A binder for this site on a thioredoxin domain-containing protein from Bradyrhizobium has a mixed chemical problem to solve. Greasy helix surfaces and tryptophan-bearing loops lie alongside charged side chains, and one small helical protein has to complement them all.

Target sequence: MIRLVLILCALATWTPVRAADFVPSAPKEIDYVVRDRNGDGHAAAEFAARLTVLHFWASWCVPCRVELPALSALQSDLGREGVRVVAVSIDRLGWDAIDRTTSKLGVRDLELYHDRDREAAVALDVAALPTTILVDAQGREVARMRGQGEWTDPGLRRELLSFVSR

Starting binder, a minibinder of three helices: LYEFIYRYVLFFIRFLIRRTSNREFKRYLRLQRDFFLEEFNHIIKGSDDEDEDEVDEKLMELFQDMFDSFIQYYFYFLRQQ

A model of the two together, with the target as the first chain:
Amino acid sequence: MIRLVLILCALATWTPVRAADFVPSAPKEIDYVVRDRNGDGHAAAEFAARLTVLHFWASWCVPCRVELPALSALQSDLGREGVRVVAVSIDRLGWDAIDRTTSKLGVRDLELYHDRDREAAVALDVAALPTTILVDAQGREVARMRGQGEWTDPGLRRELLSFVSR
Amino acid sequence: LYEFIYRYVLFFIRFLIRRTSNREFKRYLRLQRDFFLEEFNHIIKGSDDEDEDEVDEKLMELFQDMFDSFIQYYFYFLRQQ
């Protein structure tokens, strides 16, 4: 209760909401497993690309839902440049909620996986949604962004392409 | 039991909506209310062919996800400050 009151007081300010930025880091090998619609596990190596945009979301996460169409467009626009978007849901409700949400948003081409028991989120230290992790061609985390991205912004897209050429 | 939790979650969301002056946060709360109502109705309407234990499990998962959503809003809006 007290923490919810503090949230309300803090939100009474008139400061505008800013999009988050990628925070670069030294390359770090990462391991994780996510599950497909059949419940089959897929390990990190299966998602290799020139740049993998590993995006954690949930259907109950309002900022996540708002940005999903732009992430689908990112995949369509930059796929031939070697950018692969992999969207991982932490929904407890599972594929029923995931599919209802993506259908309502008109998102059809996004590569979707489920982190059923939040094992991948824990392994990658994903504490808040949305969180996006950039993974290089060697399977190493090179940057992450906590919060909403402006995925249609040309500046952000140029930043993503700069990681592809590294 | 789930009727009381359902009514409590709705009351709390509606209370927050009425009490916040932040337009963006108010919009987020309305979207969250709509999500909760839609998913609850899907679980209840889909229950005709499921036993009571399966419905109870789905409802508990929904309530746990709603709790997580309130924690995520706390982190989201603090980071915007």

All structures and changes in binding described here are computed, not measured. Each mutant is made from the current lead, the best design so far, and compared with it. Mutations are always in the binder.

## Mutant 1

Problem: What happens with L31F in helix 2, plus Q64L and F77A in helix 3?

Solution: The predicted effect is neutral, so the starting design stays. F31 reaches target W60 and R65 as well as V62, which leucine already touched. L64 keeps its backbone hydrogen bond to target R92, and A77 only grazes the target. Binder Y73 and Y76 lose packing, perhaps offsetting the gains.

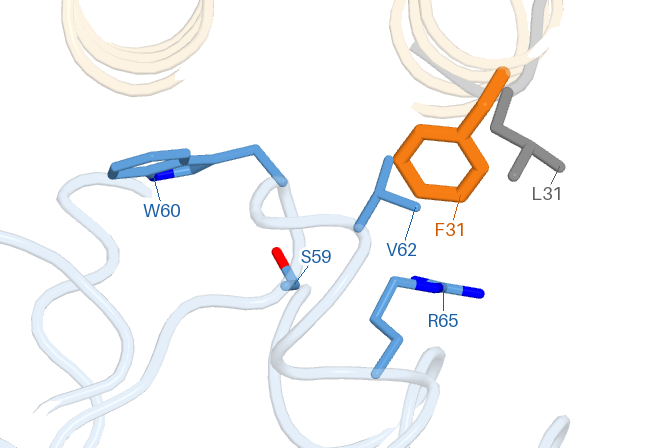
L31F beside target S59, W60, V62 and R65, with the old side chain gray, the new one orange and target residues blue. These views use one predicted model apiece and draw its polar contacts as dashes; the text counts only contacts that most of the models share.

## Mutant 2

Problem: How do two new glutamates fare, F12E in helix 1 and N22E in the following loop?

Solution: Computed binding is about unchanged, and neither is kept. E12 forms a salt bridge with target R3, where phenylalanine had no steady partner, and E22 rests against target W14. However, the binder shifts and loses some helix 3 packing, apparently trading one set of contacts for another.

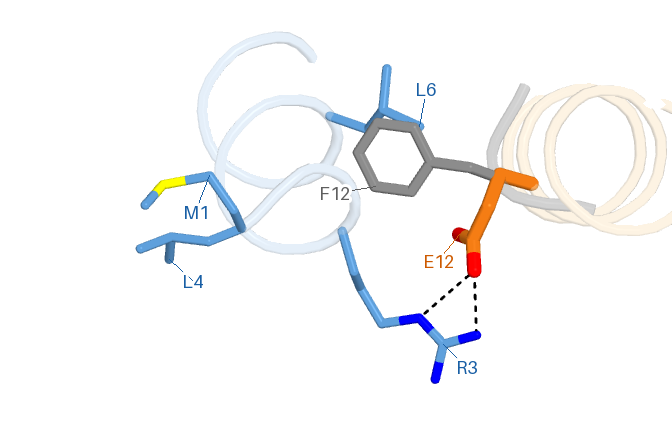
F12E with target M1, R3, L4 and L6.

## Mutant 3

Problem: What does D65S do in the middle of helix 3?

Solution: The modelled interface deteriorates, and aspartate stays. It formed salt bridges with target R92 and R118 and hydrogen-bonded to the R92 backbone. Serine keeps only the packing against target W60. Removing the charge ends an awkward approach to target D91, but the arginine pairings seem to matter more.

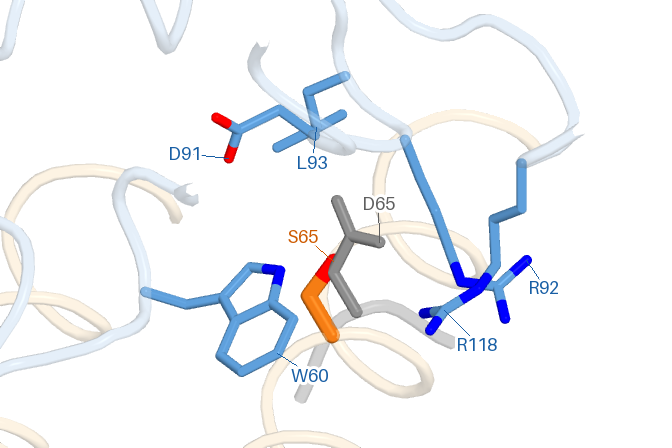
D65S with target W60, D91, R92 and R118.

## Mutant 4

Problem: And a large aromatic at the same position, D65W?

Solution: This is predicted to be strongly deleterious and is dropped. The binder cannot be placed reliably, so there are no new contacts to read. Tryptophan probably both forfeits the salt bridges and crowds a spot that suited a small acid.

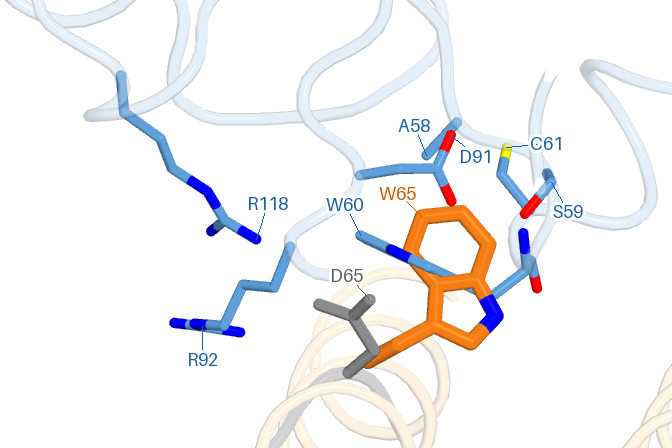
D65W laid onto the earlier design's pose, with target W60, D91, R92 and R118.

## Mutant 5

Problem: What comes of E61H and Y74E, both in helix 3?

Solution: The pair is predicted to be neutral and is not kept, although the pose moves. Histidine lies against target R92 as glutamate did, and position 74 has no stable contact either way. E61 had no salt bridge to lose, which may explain the tolerance.

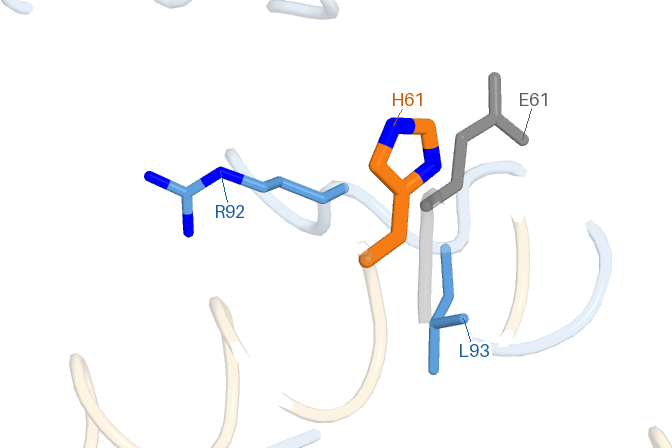
E61H with target R92 and L93.

## Mutant 6

Problem: What does one added hydroxyl, F35Y, do in helix 2?

Solution: Computed binding goes up, and this becomes the current lead. Tyrosine preserves the ring's packing against target S59 and W60 while adding a hydrogen bond to S59. The likely benefit is a polar partner gained without giving up any of that packing.

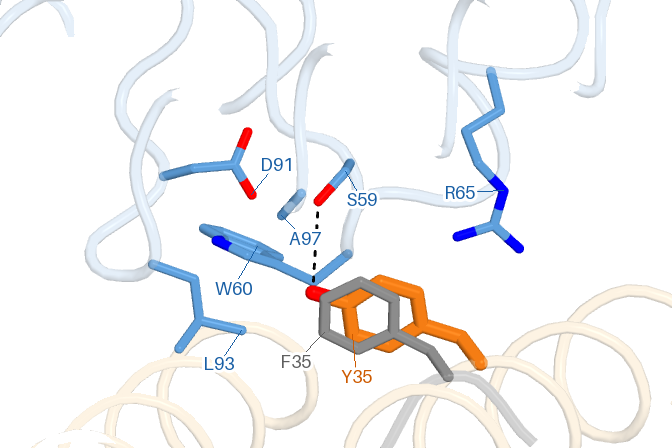
F35Y with target S59, W60 and neighbouring residues.

## Mutant 7

Problem: How does the charge reversal D68K in helix 3 play out?

Solution: It is expected to reduce affinity sharply, so D68 stays. Aspartate paired with target R92 and R118. Lysine still touches target W60, but loses both salt bridges and puts a positive charge near R92. Binder D65 also loses its bridge to R118, suggesting that the charged network suffers as a whole.

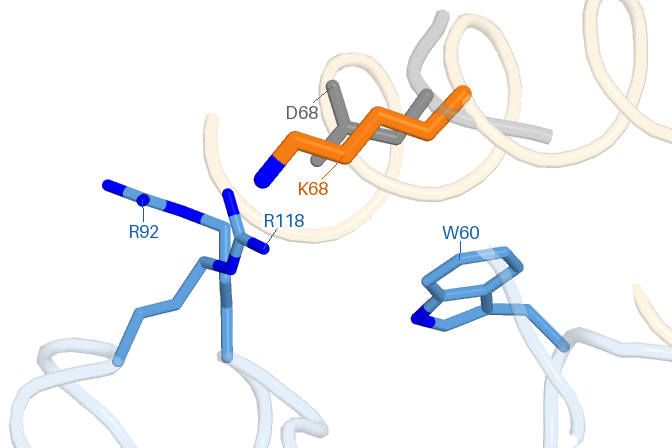
D68K with target W60, R92 and R118.

## Mutant 8

Problem: What follows from Q32M and I43P, both in helix 2?

Solution: The predicted effect is strongly negative, no trustworthy pose emerges, and both are dropped. Methionine cannot replace glutamine's hydrogen bond to the backbone of target W60. I43 only brushed target L93, but proline lacks the backbone NH that helices rely on and may distort this one. Either mutation could be responsible.

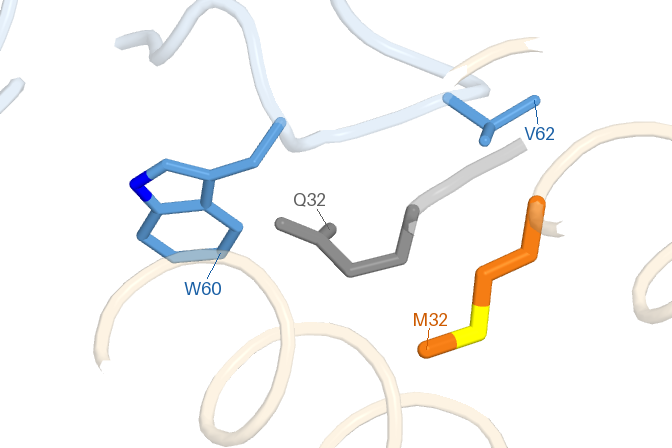
Q32M with target W60 and V62.

## Mutant 9

Problem: What about F12E, Q32E and D65E, one glutamate in each helix?

Solution: Computed binding goes down, and the lead stands. E12 again pairs with target R3, but E32 loses the hydrogen bond to the target W60 backbone. E65, though still acidic, reaches target L93 and no longer bridges to R92 or R118. The pose shifts, and binder Y35 loses its bond to target S59. Side-chain length may matter at 65, but this mutant does not isolate it.

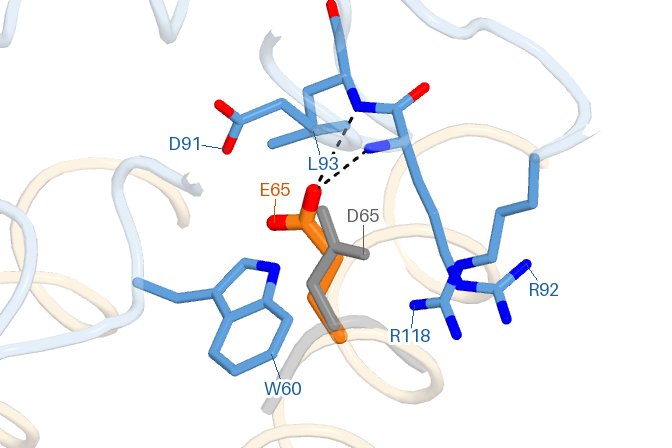
D65E with target W60, R92, L93 and R118.

## Mutant 10

Problem: How do three smaller side chains fare: Y28L in helix 2, with E61D and Q72N in helix 3?

Solution: The modelled interface improves, and all three carry forward. L28 still covers target V62 and P63, though tyrosine's hydrogen bond to Q148 goes. D61 stays against target R92. N72 keeps the bond to the target L129 backbone and loses the one to A127. Binder N22, Q64 and D65 gain hydrogen bonds, so the shorter residues may help the binder settle, though none can be credited alone.

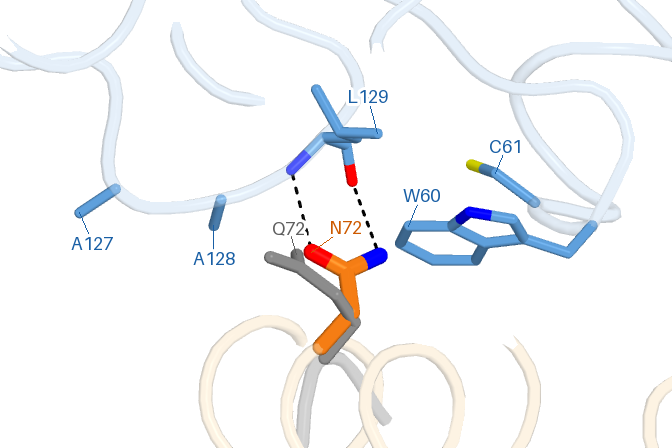
Q72N with target W60, A127, A128 and L129.

## Mutant 11

Problem: What does K58P do in the early part of helix 3?

Solution: It is predicted to be deleterious, and lysine stays. K58 only skimmed target L93 and D96, and proline still skims L93. Farther along, however, binder Q64 loses its hydrogen bonds to target R92, consistent with proline disturbing the helix that presents it.

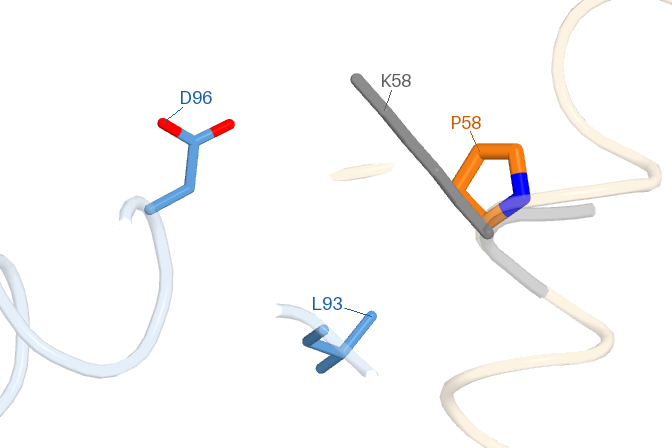
K58P with target L93 and D96.

## Mutant 12

Problem: What happens when F75I and Y76M replace two aromatics late in helix 3?

Solution: The predicted effect is positive, and both join the current lead. I75 packs against target A128, which phenylalanine hardly reached. M76 gives up tyrosine's contacts with target V17, P63 and Q148 and lies against W14. Binder N22 and F25 gain packing on target T15 and P16. Slimmer hydrophobic side chains may fit these loops better, although their separate contributions are unknown.

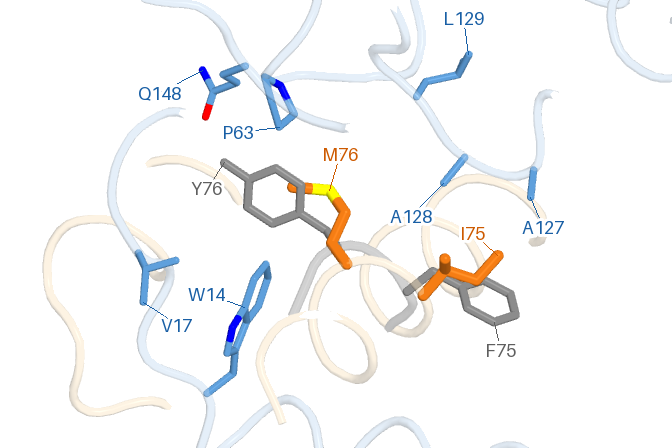
Y76M and F75I with target W14, V17, P63, A128 and Q148.

## Mutant 13

Problem: What is the effect of two new aromatics, L16Y in helix 1 and N72W in helix 3?

Solution: Computed binding goes down steeply, and neither is kept. Leucine nestled against target L8 and L11, whereas tyrosine finds no steady contact, and binder F12 and F15 lose packing too. W72 retains asparagine's neighbours but loses the hydrogen bond to the target L129 backbone. Excess bulk at either site could be the cause.

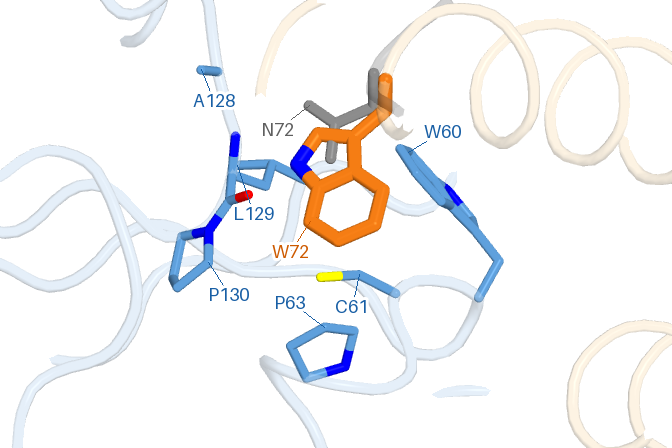
N72W with target W60, P63, A128 and L129.

## Mutant 14

Problem: How does the interface take H42K in helix 2 and F77R in helix 3?

Solution: The modelled interface deteriorates, leaving the lead unchanged. K42 touches target R100 as histidine did, but now brings like charges together. F77 had come to rest on target A10, L11 and W14, while arginine contacts T13 and W14. Repulsion and lost hydrophobic packing are both plausible costs.

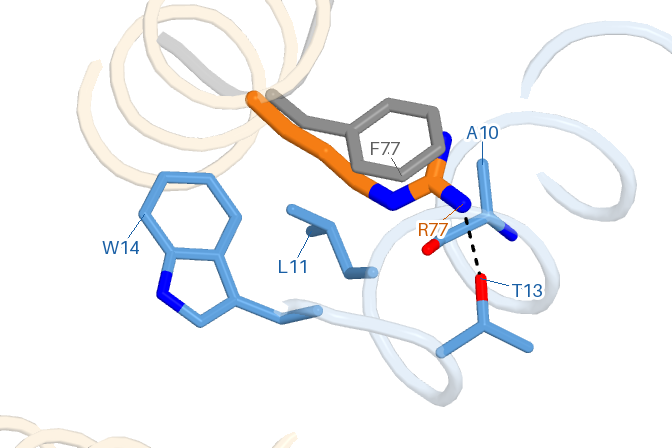
F77R with target A10, L11, T13 and W14.

## Mutant 15

Problem: What does removing a hydroxyl, S69A, do in helix 3?

Solution: The predicted effect is neutral, and serine stays. Both residues sit against target W60, and serine made no hydrogen bond to the target, so a small side chain seems sufficient.

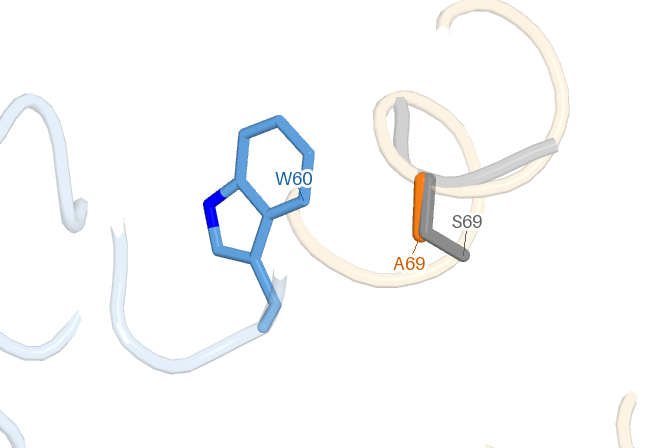
S69A with target W60.

## Mutant 16

Problem: What about E54T near the start of helix 3?

Solution: Computed binding holds about level, and the mutation is not adopted. Neither residue has a lasting contact with the target, which probably explains the indifference.

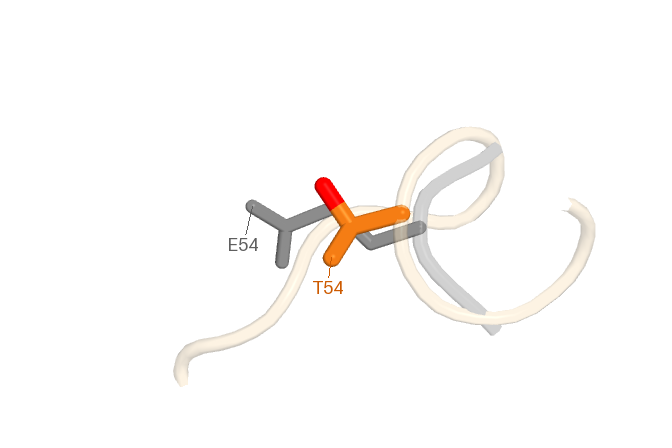
E54T, with no target residue close enough to be drawn.

## Mutant 17

Problem: What does R79Q do near the end of helix 3?

Solution: It is predicted to be neutral, so arginine remains. R79 lay against target R146, while glutamine only grazes that residue and A128. This peripheral contact appears to contribute little.

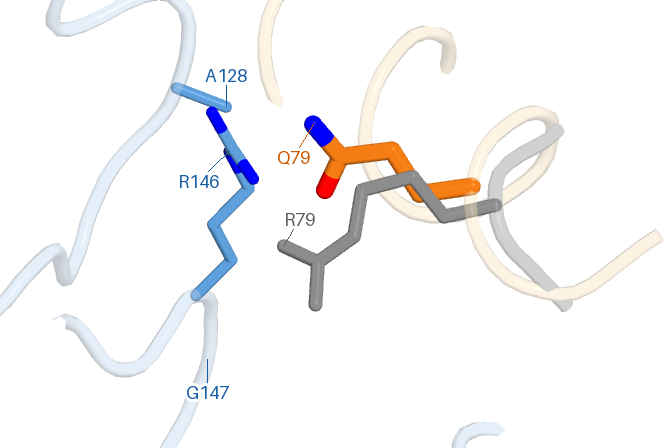
R79Q with target A128, R146 and G147.

## What the target wants

The best design is mutant 12, which carries Y28L, F35Y, E61D, Q72N, F75I and Y76M. It has a confidently modelled interface and is predicted to bind far better than the starting design.

Final sequence: LYEFIYRYVLFFIRFLIRRTSNREFKRLLRLQRDYFLEEFNHIIKGSDDEDEDEVDEKLMDLFQDMFDSFINYYIMFLRQQ

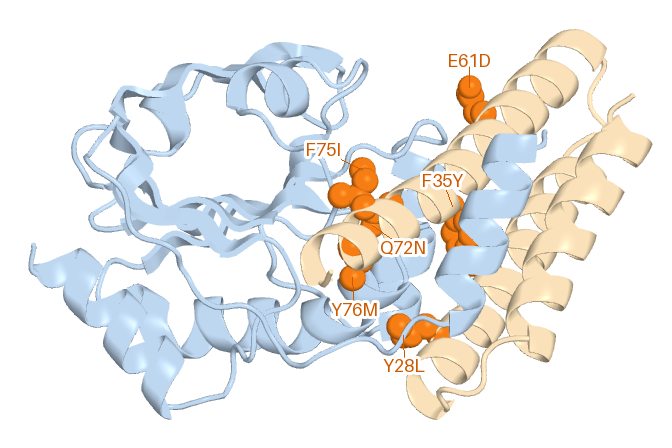
The whole final complex, with the target pale blue, the binder pale orange and side chains that differ from the start as orange spheres.

The predictions favor a binder built around target W60 and the arginines R92 and R118. Aspartates at binder positions 65 and 68 supply the countercharge, tyrosine at 35 combines packing with a hydrogen bond to target S59, and a small residue suffices at 69. Amide side chains at 32 and 72 bond to exposed target backbone, although neither position was tested alone.

Around that core, the models favor moderately sized hydrophobic residues at binder positions 16, 28, 75 and 76, and phenylalanine at 77 against the target's greasy N-terminal stretch. This evidence also comes from combined mutations.

The predictions argue against losing the acids at 65 and 68, placing positive charge beside the target's arginines, putting tryptophan in the polar core, and introducing proline into a helix, even at a position that hardly meets the target.